A tyrosine on a loop stands out at this site on the SHSP domain-containing protein of Linum tenue, where it keeps company with prolines, valines and several acidic side chains. The binder is a nanobody. Every structure and every effect on binding described here is computed, not measured.

Target sequence: MVFFPNGTTEAEFANILNRNRGAIALSGAASMQRIGSGIGQMNIGESDGFYIFRVSLPGVSGSDDSFSCVVDPTGMVEMQGVSTTGEQVVEKPPQVFFMETRNLCPPGPFSIKFRLPGPVLPYQLRSSFVDGMFEGIVRRNS

Starting nanobody: QVQLQESGGGLVQAGGSLRLSCAASGNISSIKQMGWYRQAPGKEREFVAAIYRGDITDYADSVKGRFTISRDNAKNTVYLQMNSLKPEDTAVYYCASNNGKYWGQGTQVTVSS

Modelled complex:
Amino acid sequence: MVFFPNGTTEAEFANILNRNRGAIALSGAASMQRIGSGIGQMNIGESDGFYIFRVSLPGVSGSDDSFSCVVDPTGMVEMQGVSTTGEQVVEKPPQVFFMETRNLCPPGPFSIKFRLPGPVLPYQLRSSFVDGMFEGIVRRNS
Amino acid sequence: QVQLQESGGGLVQAGGSLRLSCAASGNISSIKQMGWYRQAPGKEREFVAAIYRGDITDYADSVKGRFTISRDNAKNTVYLQMNSLKPEDTAVYYCASNNGKYWGQGTQVTVSS
């Protein structure tokens, strides 16, 4: 028996799949998000003296030499990396798969640029990259 | 990959001047920011100065008005002009890029009283 959050029953979930002709059925927290490329969606928050930003980067390695996150004193954030999730040809020897859909971020280099609500001290940026999410915490320059 | 090489360190008397250079090589197009940090013996590494795209600069309070960061994009090189040097400026100076993603090996600056 599969648990269906938000009160969705197994039968209701099956009906959702059937109405969508077997495409995608979402429930609970998943139904509250945008469908499509997940890369670059973000939340920005603040507390006394700090900003936090969290950026969705599925399929991006934070330890890869191609990834960087730079914050400047004005609060501009520039992120750069390489997407790997949207490959059209996937080799799993002895098989080769040709993707029938193109709903993931296309493969290749990307850049994301956004501005925090105000100026910051970039040398006090603390960051982590865990579970496909980049998180930065930076002191406001008050 | 990015490689950073510092040069221009040395011994100088208090009140003197020194110019540090940091040459970048490798994947230059990935560099969005370059800067300088320093570490005195027994102390934590501290921020000194940085230069960003659009020639936005930032300085630690302890060096404002005495140090100037600049760059030569044709040479992929960043400079730190250090004037009115004090004994407390004695440290190993490190070049860094992209808010500390890449680091140089460091160059010693010693200011004698």
């Amino acid at each position: 028996m599969v648990f269906f959050p938000n009160g969705t029953t197994e039968a209701e979930f099956a009906n959702i799949l059937n109405r969508n002709r077997g495409a995608i059925a979402l429930s609970g927290a998943a139904s509250m998000q945008r469908i499509g490329s997940g890369i670059g969606q973000m939340n920005i928050g603040e507390s006394d003296g700090f900003y936090i930003f969290r950026v969705s980067l599925p399929g991006v390695s934070g330890s890869d030499d191609s990834f960087s996150c730079v914050v400047d004193p004005t609060g501009m954030v520039e992120m750069q990396g390489v997407s790997t999730t949207g490959e059209q040809v996937v080799e799993k020897p002895p098989q080769v798969f040709f993707m029938e859909t193109r709903n993931l971020c296309p493969p290749g280099p990307f850049s994301i640029k956004f501005r925090l609500p105000g100026p910051v001290l970039p040398y006090q940026l603390r960051s982590s990259f865990v579970d496909g999410m980049f998180e930065g915490i930076v002191r406001r320059n008050s | 990959q990015v490689q950073l090489q510092e040069s221009g360190g040395g011994l100088v008397q208090a009140g003197g001047s020194l110019r540090l250079s940091c040459a970048a090589s490798g994947n230059i197009s990935s560099i969005k920011q370059m800067g300088w940090y320093r570490q005195a013996p027994g102390k934590e590494r501290e921020f000194v100065a940085a230069i960003y795209r659009g020639d936005i600069t930032d300085y630690a309070d302890s060096v404002k008005g005495r140090f100037t960061i600049s760059r030569d994009n044709a040479k992929n090189t960043v400079y730190l002009q250090m004037n009115s040097l004090k004994p407390e400026d004695t440290a190993v100076y490190y070049c860094a890029s992209n808010n500390g993603k890449y680091w140089g090996q460091g160059t010693q600056v010693t200011v004698s009283s």

Numbering is sequential along each chain, with no antibody scheme. At the start, the nanobody's CDR1 loop reaches target V70, E78 and Q80 through K32. CDR2 lies around target P73, CDR3 follows the target's D64 to V71 stretch, and framework residue F47 meets that tyrosine, target Y123.

## Mutant 1

Is Y102H something I'd expect to regret ordering?

Result: No, it improves predicted binding.

In CDR3, the tyrosine rests against target D65 and hydrogen-bonds to its backbone and side chain. Histidine keeps only the side-chain bond, but contacts appear elsewhere: binder S30 bonds to target Q80, binder N98 bonds to target S68, and binder Q33 meets target V70. The smaller ring may let the loops settle better. This becomes the best design so far.

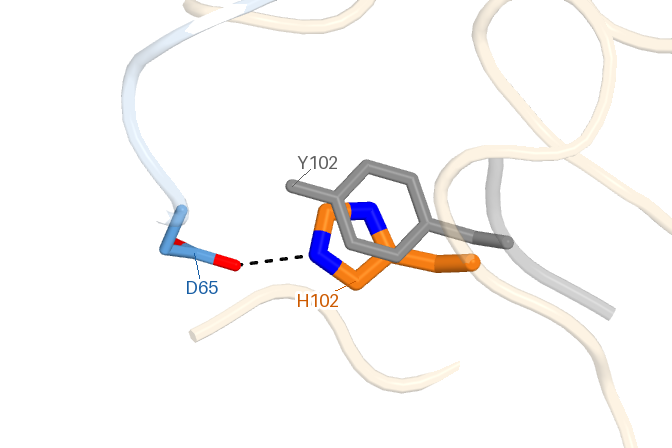
Y102H beside target D65, with the old side chain gray, the new one orange and target residues blue. In every panel, a dashed line is a polar contact in that particular model; the text goes by what most predictions agree on, which may be fewer bonds.

## Mutant 2

Is the Q33L, Y52V, R53H, N99M mutant predicted to bind more strongly?

Result: No, it is predicted to be far weaker.

It has no reliable bound structure to inspect. In CDR2, it gives up the ring covering target V70, D72, P73 and P122, and the arginine paired with target E78. Losing the ring could matter, but no replacement can be singled out.

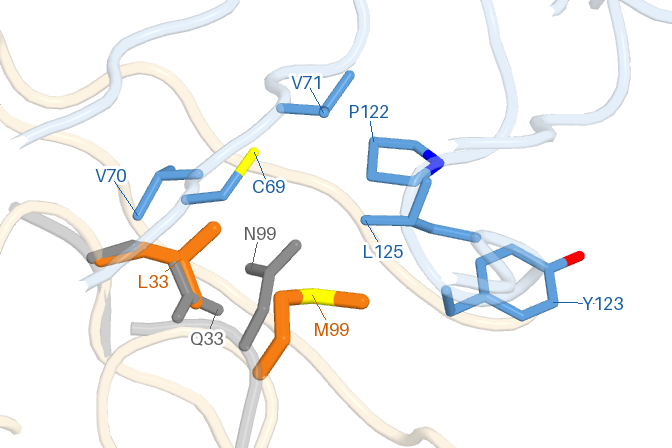
N99M and Q33L, overlaid on the earlier pose, near target V70, V71, P122 and Y123.

## Mutant 3

Would Q33E with Y52F be expected to bind more weakly or more strongly than the best design so far?

Result: Probably neither; the predictions are roughly equal.

Phenylalanine covers the same target residues as tyrosine, suggesting the hydroxyl is dispensable. In CDR1, glutamate only grazes target V70, where glutamine sits snugly. Neither replacement is kept here.

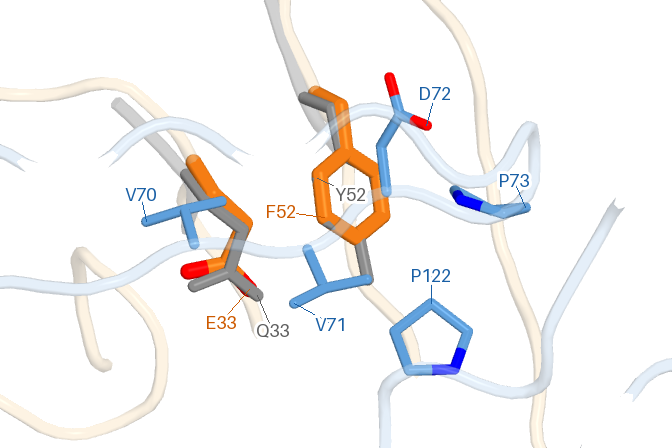
Y52F and Q33E near target V70, D72, P73 and P122.

## Mutant 4

Would I expect to regret ordering S30D, N98R, N99L and H102M together?

Result: Probably; predicted binding gets much worse.

The mutant cannot be placed on the target with any certainty. Its CDR3 loses the asparagine bonded to target S68 and the histidine bonded to target D65. Arginine may be too bulky and methionine is a poor hydrogen-bond partner, though the cause stays open.

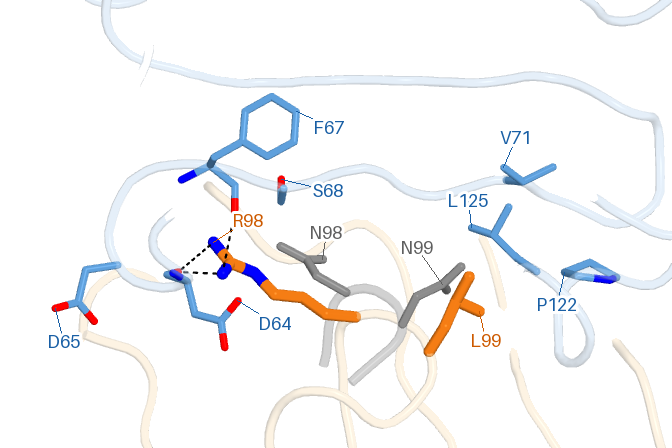
N98R and N99L near target D65, S68, V71 and P122.

## Mutant 5

Do S30A, Q33H, R53S and H102Y make a stronger predicted binder?

Result: No, it is modelled as weaker.

Binder H33 extends from target V70 to V71 and D72. However, binder positions 32 and 53 both lose their salt bridges to target E78, and position 30 loses its backbone bond to target Q80, which bonds to binder K32 instead. H102Y also undoes the earlier gain, so several things may contribute.

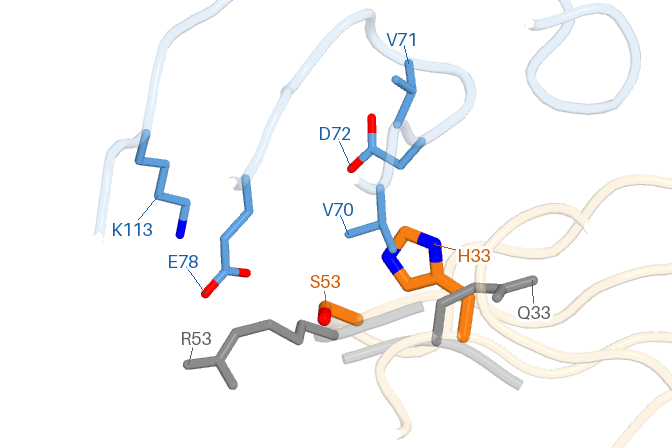
Q33H and R53S near target V70, D72, E78 and K113.

## Mutant 6

Would N99K weaken or strengthen predicted binding?

Result: Weaken it, most likely.

This CDR3 asparagine only brushes the target around V70, V71 and P122. Lysine reaches the backbone of target P122 with a hydrogen bond, but binder H102 loses its bond to target D65. A charge may sit poorly in these largely nonpolar surroundings and disturb the loop.

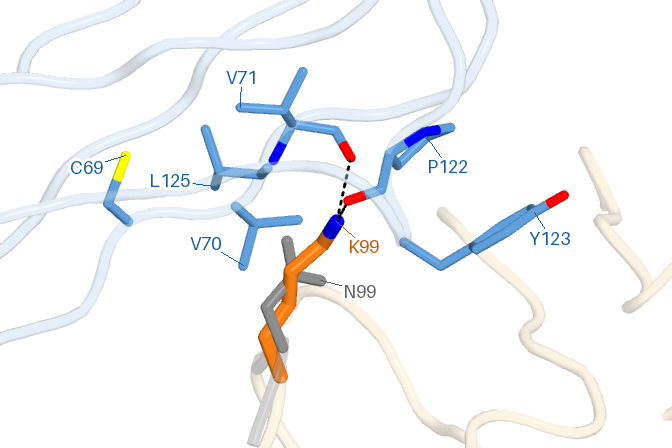
N99K among target V70, V71, P122, Y123 and L125.

## Mutant 7

Is S30Q with D58F an order I'd expect to regret?

Result: Probably; computed binding drops sharply.

In CDR2, phenylalanine leans on target P73 as aspartate does. In CDR1, position 30 trades target Q80 for D65, and the nanobody shifts. New hydrogen bonds form, but binder K32 loses its salt bridge to target E78. The new placement seems poorer, whichever replacement drives it.

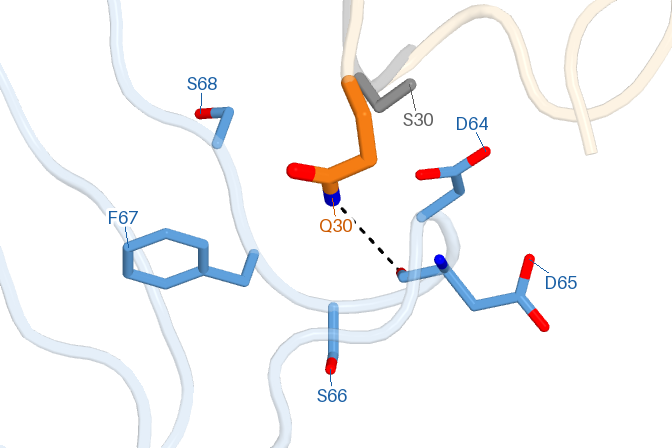
S30Q near target D64, D65 and S68, with the old binder overlaid on the new pose.

## Mutant 8

Is R53S alone predicted to make a stronger binder?

Result: No, it is expected to bind about as well.

The CDR2 arginine forms a salt bridge with target E78 but also sits near the positive target K113. Serine makes no lasting contact, so attraction and repulsion may be disappearing together. R53 stays.

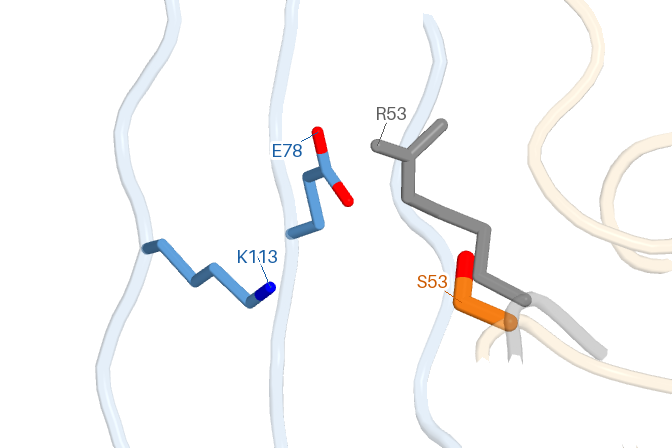
R53S near target E78 and K113.

## Mutant 9

Would K32D, I56A, N98D and N99S leave predicted binding weaker or stronger?

Result: Much weaker, most likely.

No trustworthy complex emerges. K32D puts a negative charge where lysine pairs with target E78, and N98D brings another toward an already acidic site. Repulsion is plausible, but I56A also trims the side chain touching target P73, and the effects cannot be separated.

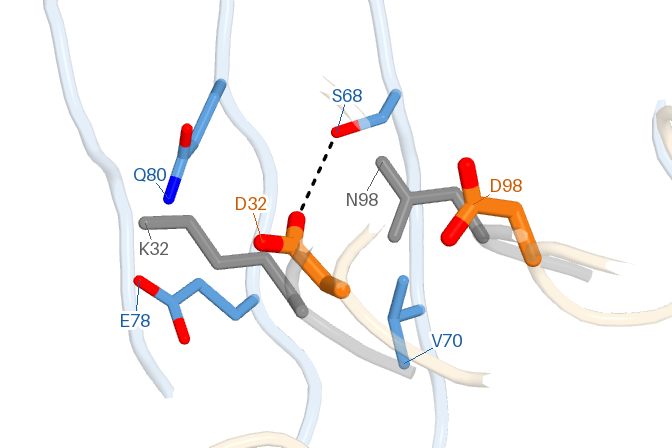
K32D and N98D near target S68, V70, E78 and Q80.

## Mutant 10

Should I expect to regret N98G with H102Y?

Result: Probably; modelled binding is far worse.

Binder N98 hydrogen-bonds to target S68 and nestles against target V70, and glycine has no side chain for either job. The restored tyrosine hardly reaches target D65. Lost contacts and a floppier CDR3 may add to the cost of reversing Y102H.

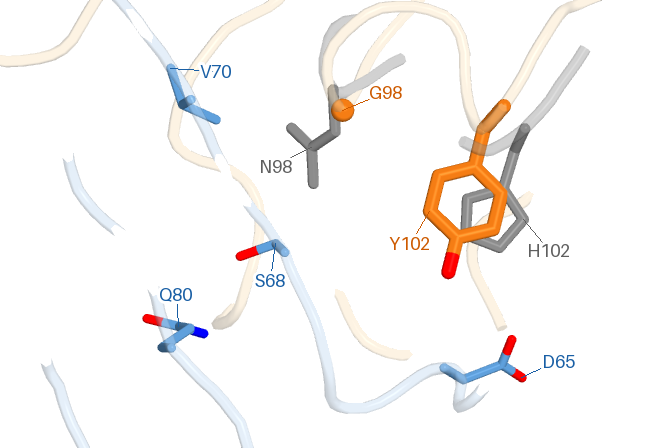
N98G and H102Y near target D65, S68, V70 and Q80.

## Mutant 11

Is the Y52N, N98G mutant expected to be a stronger binder?

Result: No, it is predicted to be much weaker.

Its position on the target is uncertain. Both original side chains lie against target V70, so shrinking them together probably strips away useful nonpolar contact.

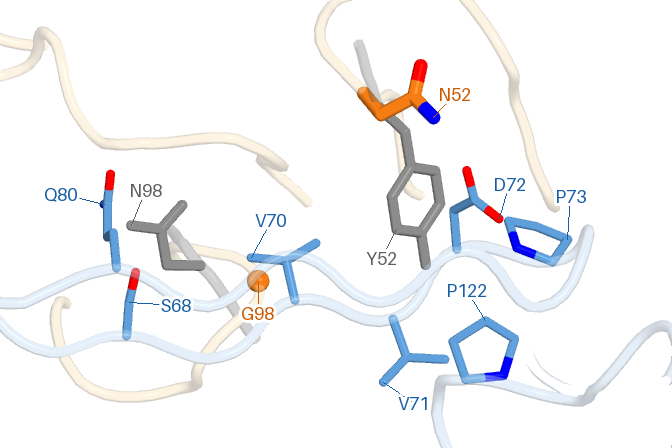
Y52N and N98G, overlaid on the earlier pose, near target S68, V70, P73 and P122.

## Mutant 12

Would I56R be expected to bind more weakly or more strongly?

Result: Far more weakly, most likely.

This lone CDR2 replacement leaves no convincing bound arrangement. Isoleucine offers a compact hydrophobic partner to the ring of target P73, a role that long, charged arginine presumably fills badly.

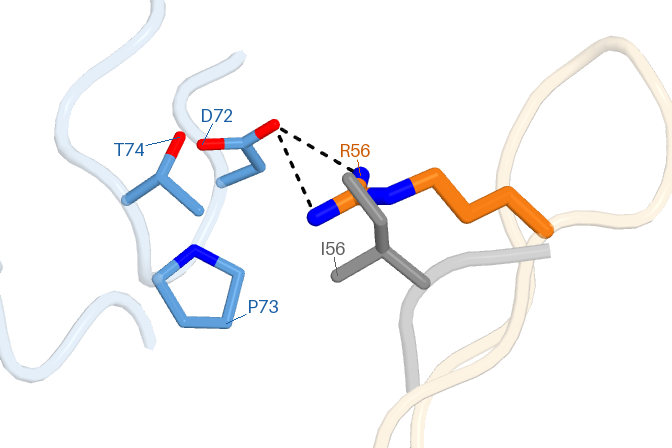
I56R near target D72, P73 and T74.

## Mutant 13

Would I expect to regret ordering K32V, Y52F, D58Y and N99Q together?

Result: No, predicted binding improves.

Valine gives up the salt bridge but still touches target V70 and E78, while phenylalanine preserves the ring contacts. Binder Y58 extends beyond target P73 to P122 and Y123. Binder Q99, longer than asparagine and neutral unlike lysine, fits against target V70 and Y123 and bonds to the target backbone at V71 and P122.

Binder Q33 and A50 also engage target Y123. Enclosing that tyrosine may explain the gain, though the credit belongs to the set. All four join H102 in the best design so far.

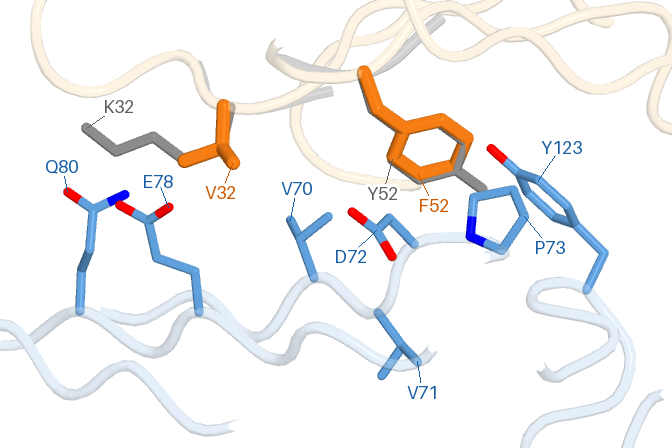
Y52F and K32V near target V70, P73, E78 and Y123.

## Mutant 14

Does S30N give a stronger predicted binder?

Result: No, computed binding is about the same.

This CDR1 position bonds to target Q80 through its backbone, which asparagine does just as serine does. Some packing against Q80 is added, while binder Q1 loses its bond to target D65. S30 stays.

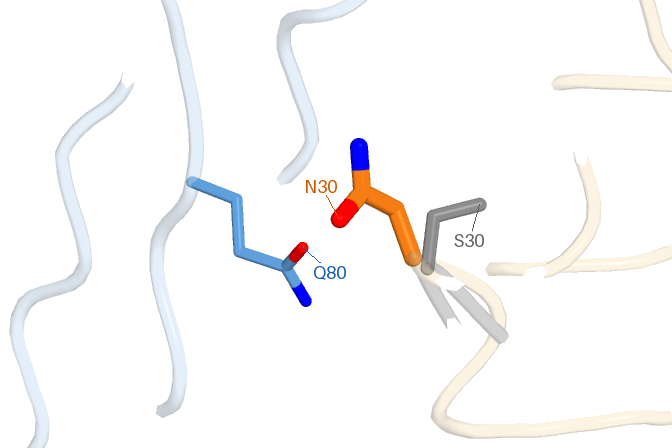
S30N beside target Q80.

## Mutant 15

Would V32M with Q33E make predicted binding weaker or stronger?

Result: Stronger, most likely.

In CDR1, flexible methionine keeps valine's contacts with target V70 and E78 and spreads to target S68 and Q80. Glutamate, like glutamine, touches target V70 and bonds to target Y123. Binder F52 gains target Y123, while it and binder Q99 let go of target P122. Methionine's reach is a tempting explanation, but neither replacement is tested alone. Both are kept.

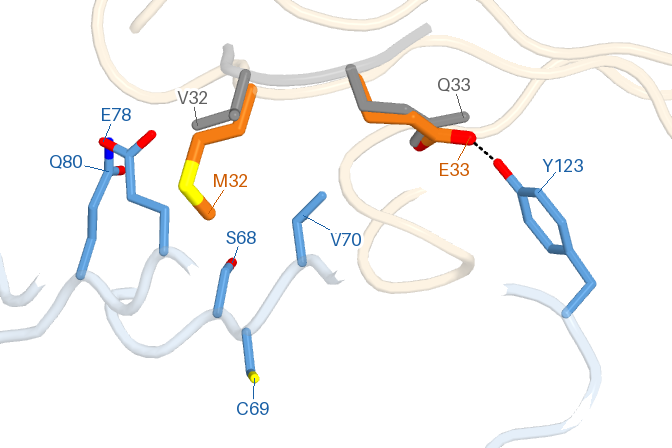
V32M and Q33E near target S68, V70, E78, Q80 and Y123.

## What the target wants

Mutant 15 is the overall best, predicted to bind far better than the start. It carries K32M, Q33E, Y52F, D58Y, N99Q and Y102H.

Final nanobody: QVQLQESGGGLVQAGGSLRLSCAASGNISSIMEMGWYRQAPGKEREFVAAIFRGDITYYADSVKGRFTISRDNAKNTVYLQMNSLKPEDTAVYYCASNQGKHWGQGTQVTVSS

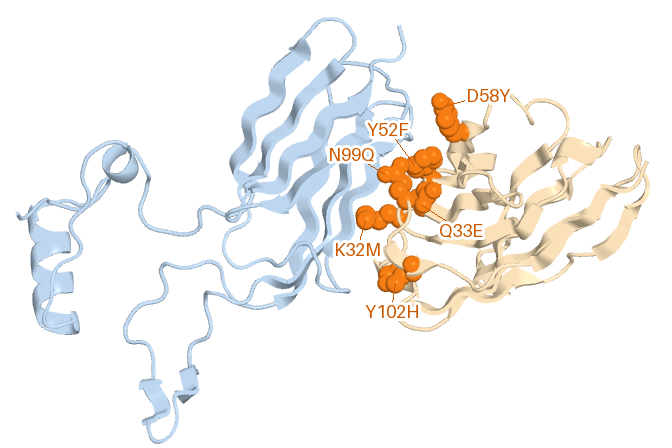
The final complex, with the target pale blue, the binder pale orange and side chains that differ from the start as orange spheres.

The predictions favor covering target V70, P73 and Y123. On the binder, that means a long nonpolar side chain at 32, aromatic rings at 52 and 58, and hydrophobic I56, with Y37, F47 and A50 helping to surround the target's tyrosine.

They also favor well-placed hydrogen bonds: binder E33 to target Y123, binder N98 to target S68, binder H102 to target D65, and binder Q99 and K101 to the target backbone. Salt bridges to target E78 appear individually dispensable.

The predictions argue against positive charge at binder 56 or 99 and tyrosine at 102. Less certainly, because those replacements come in combinations, they discourage removing the ring at 52, replacing N98, or putting an acid at 32, opposite target E78.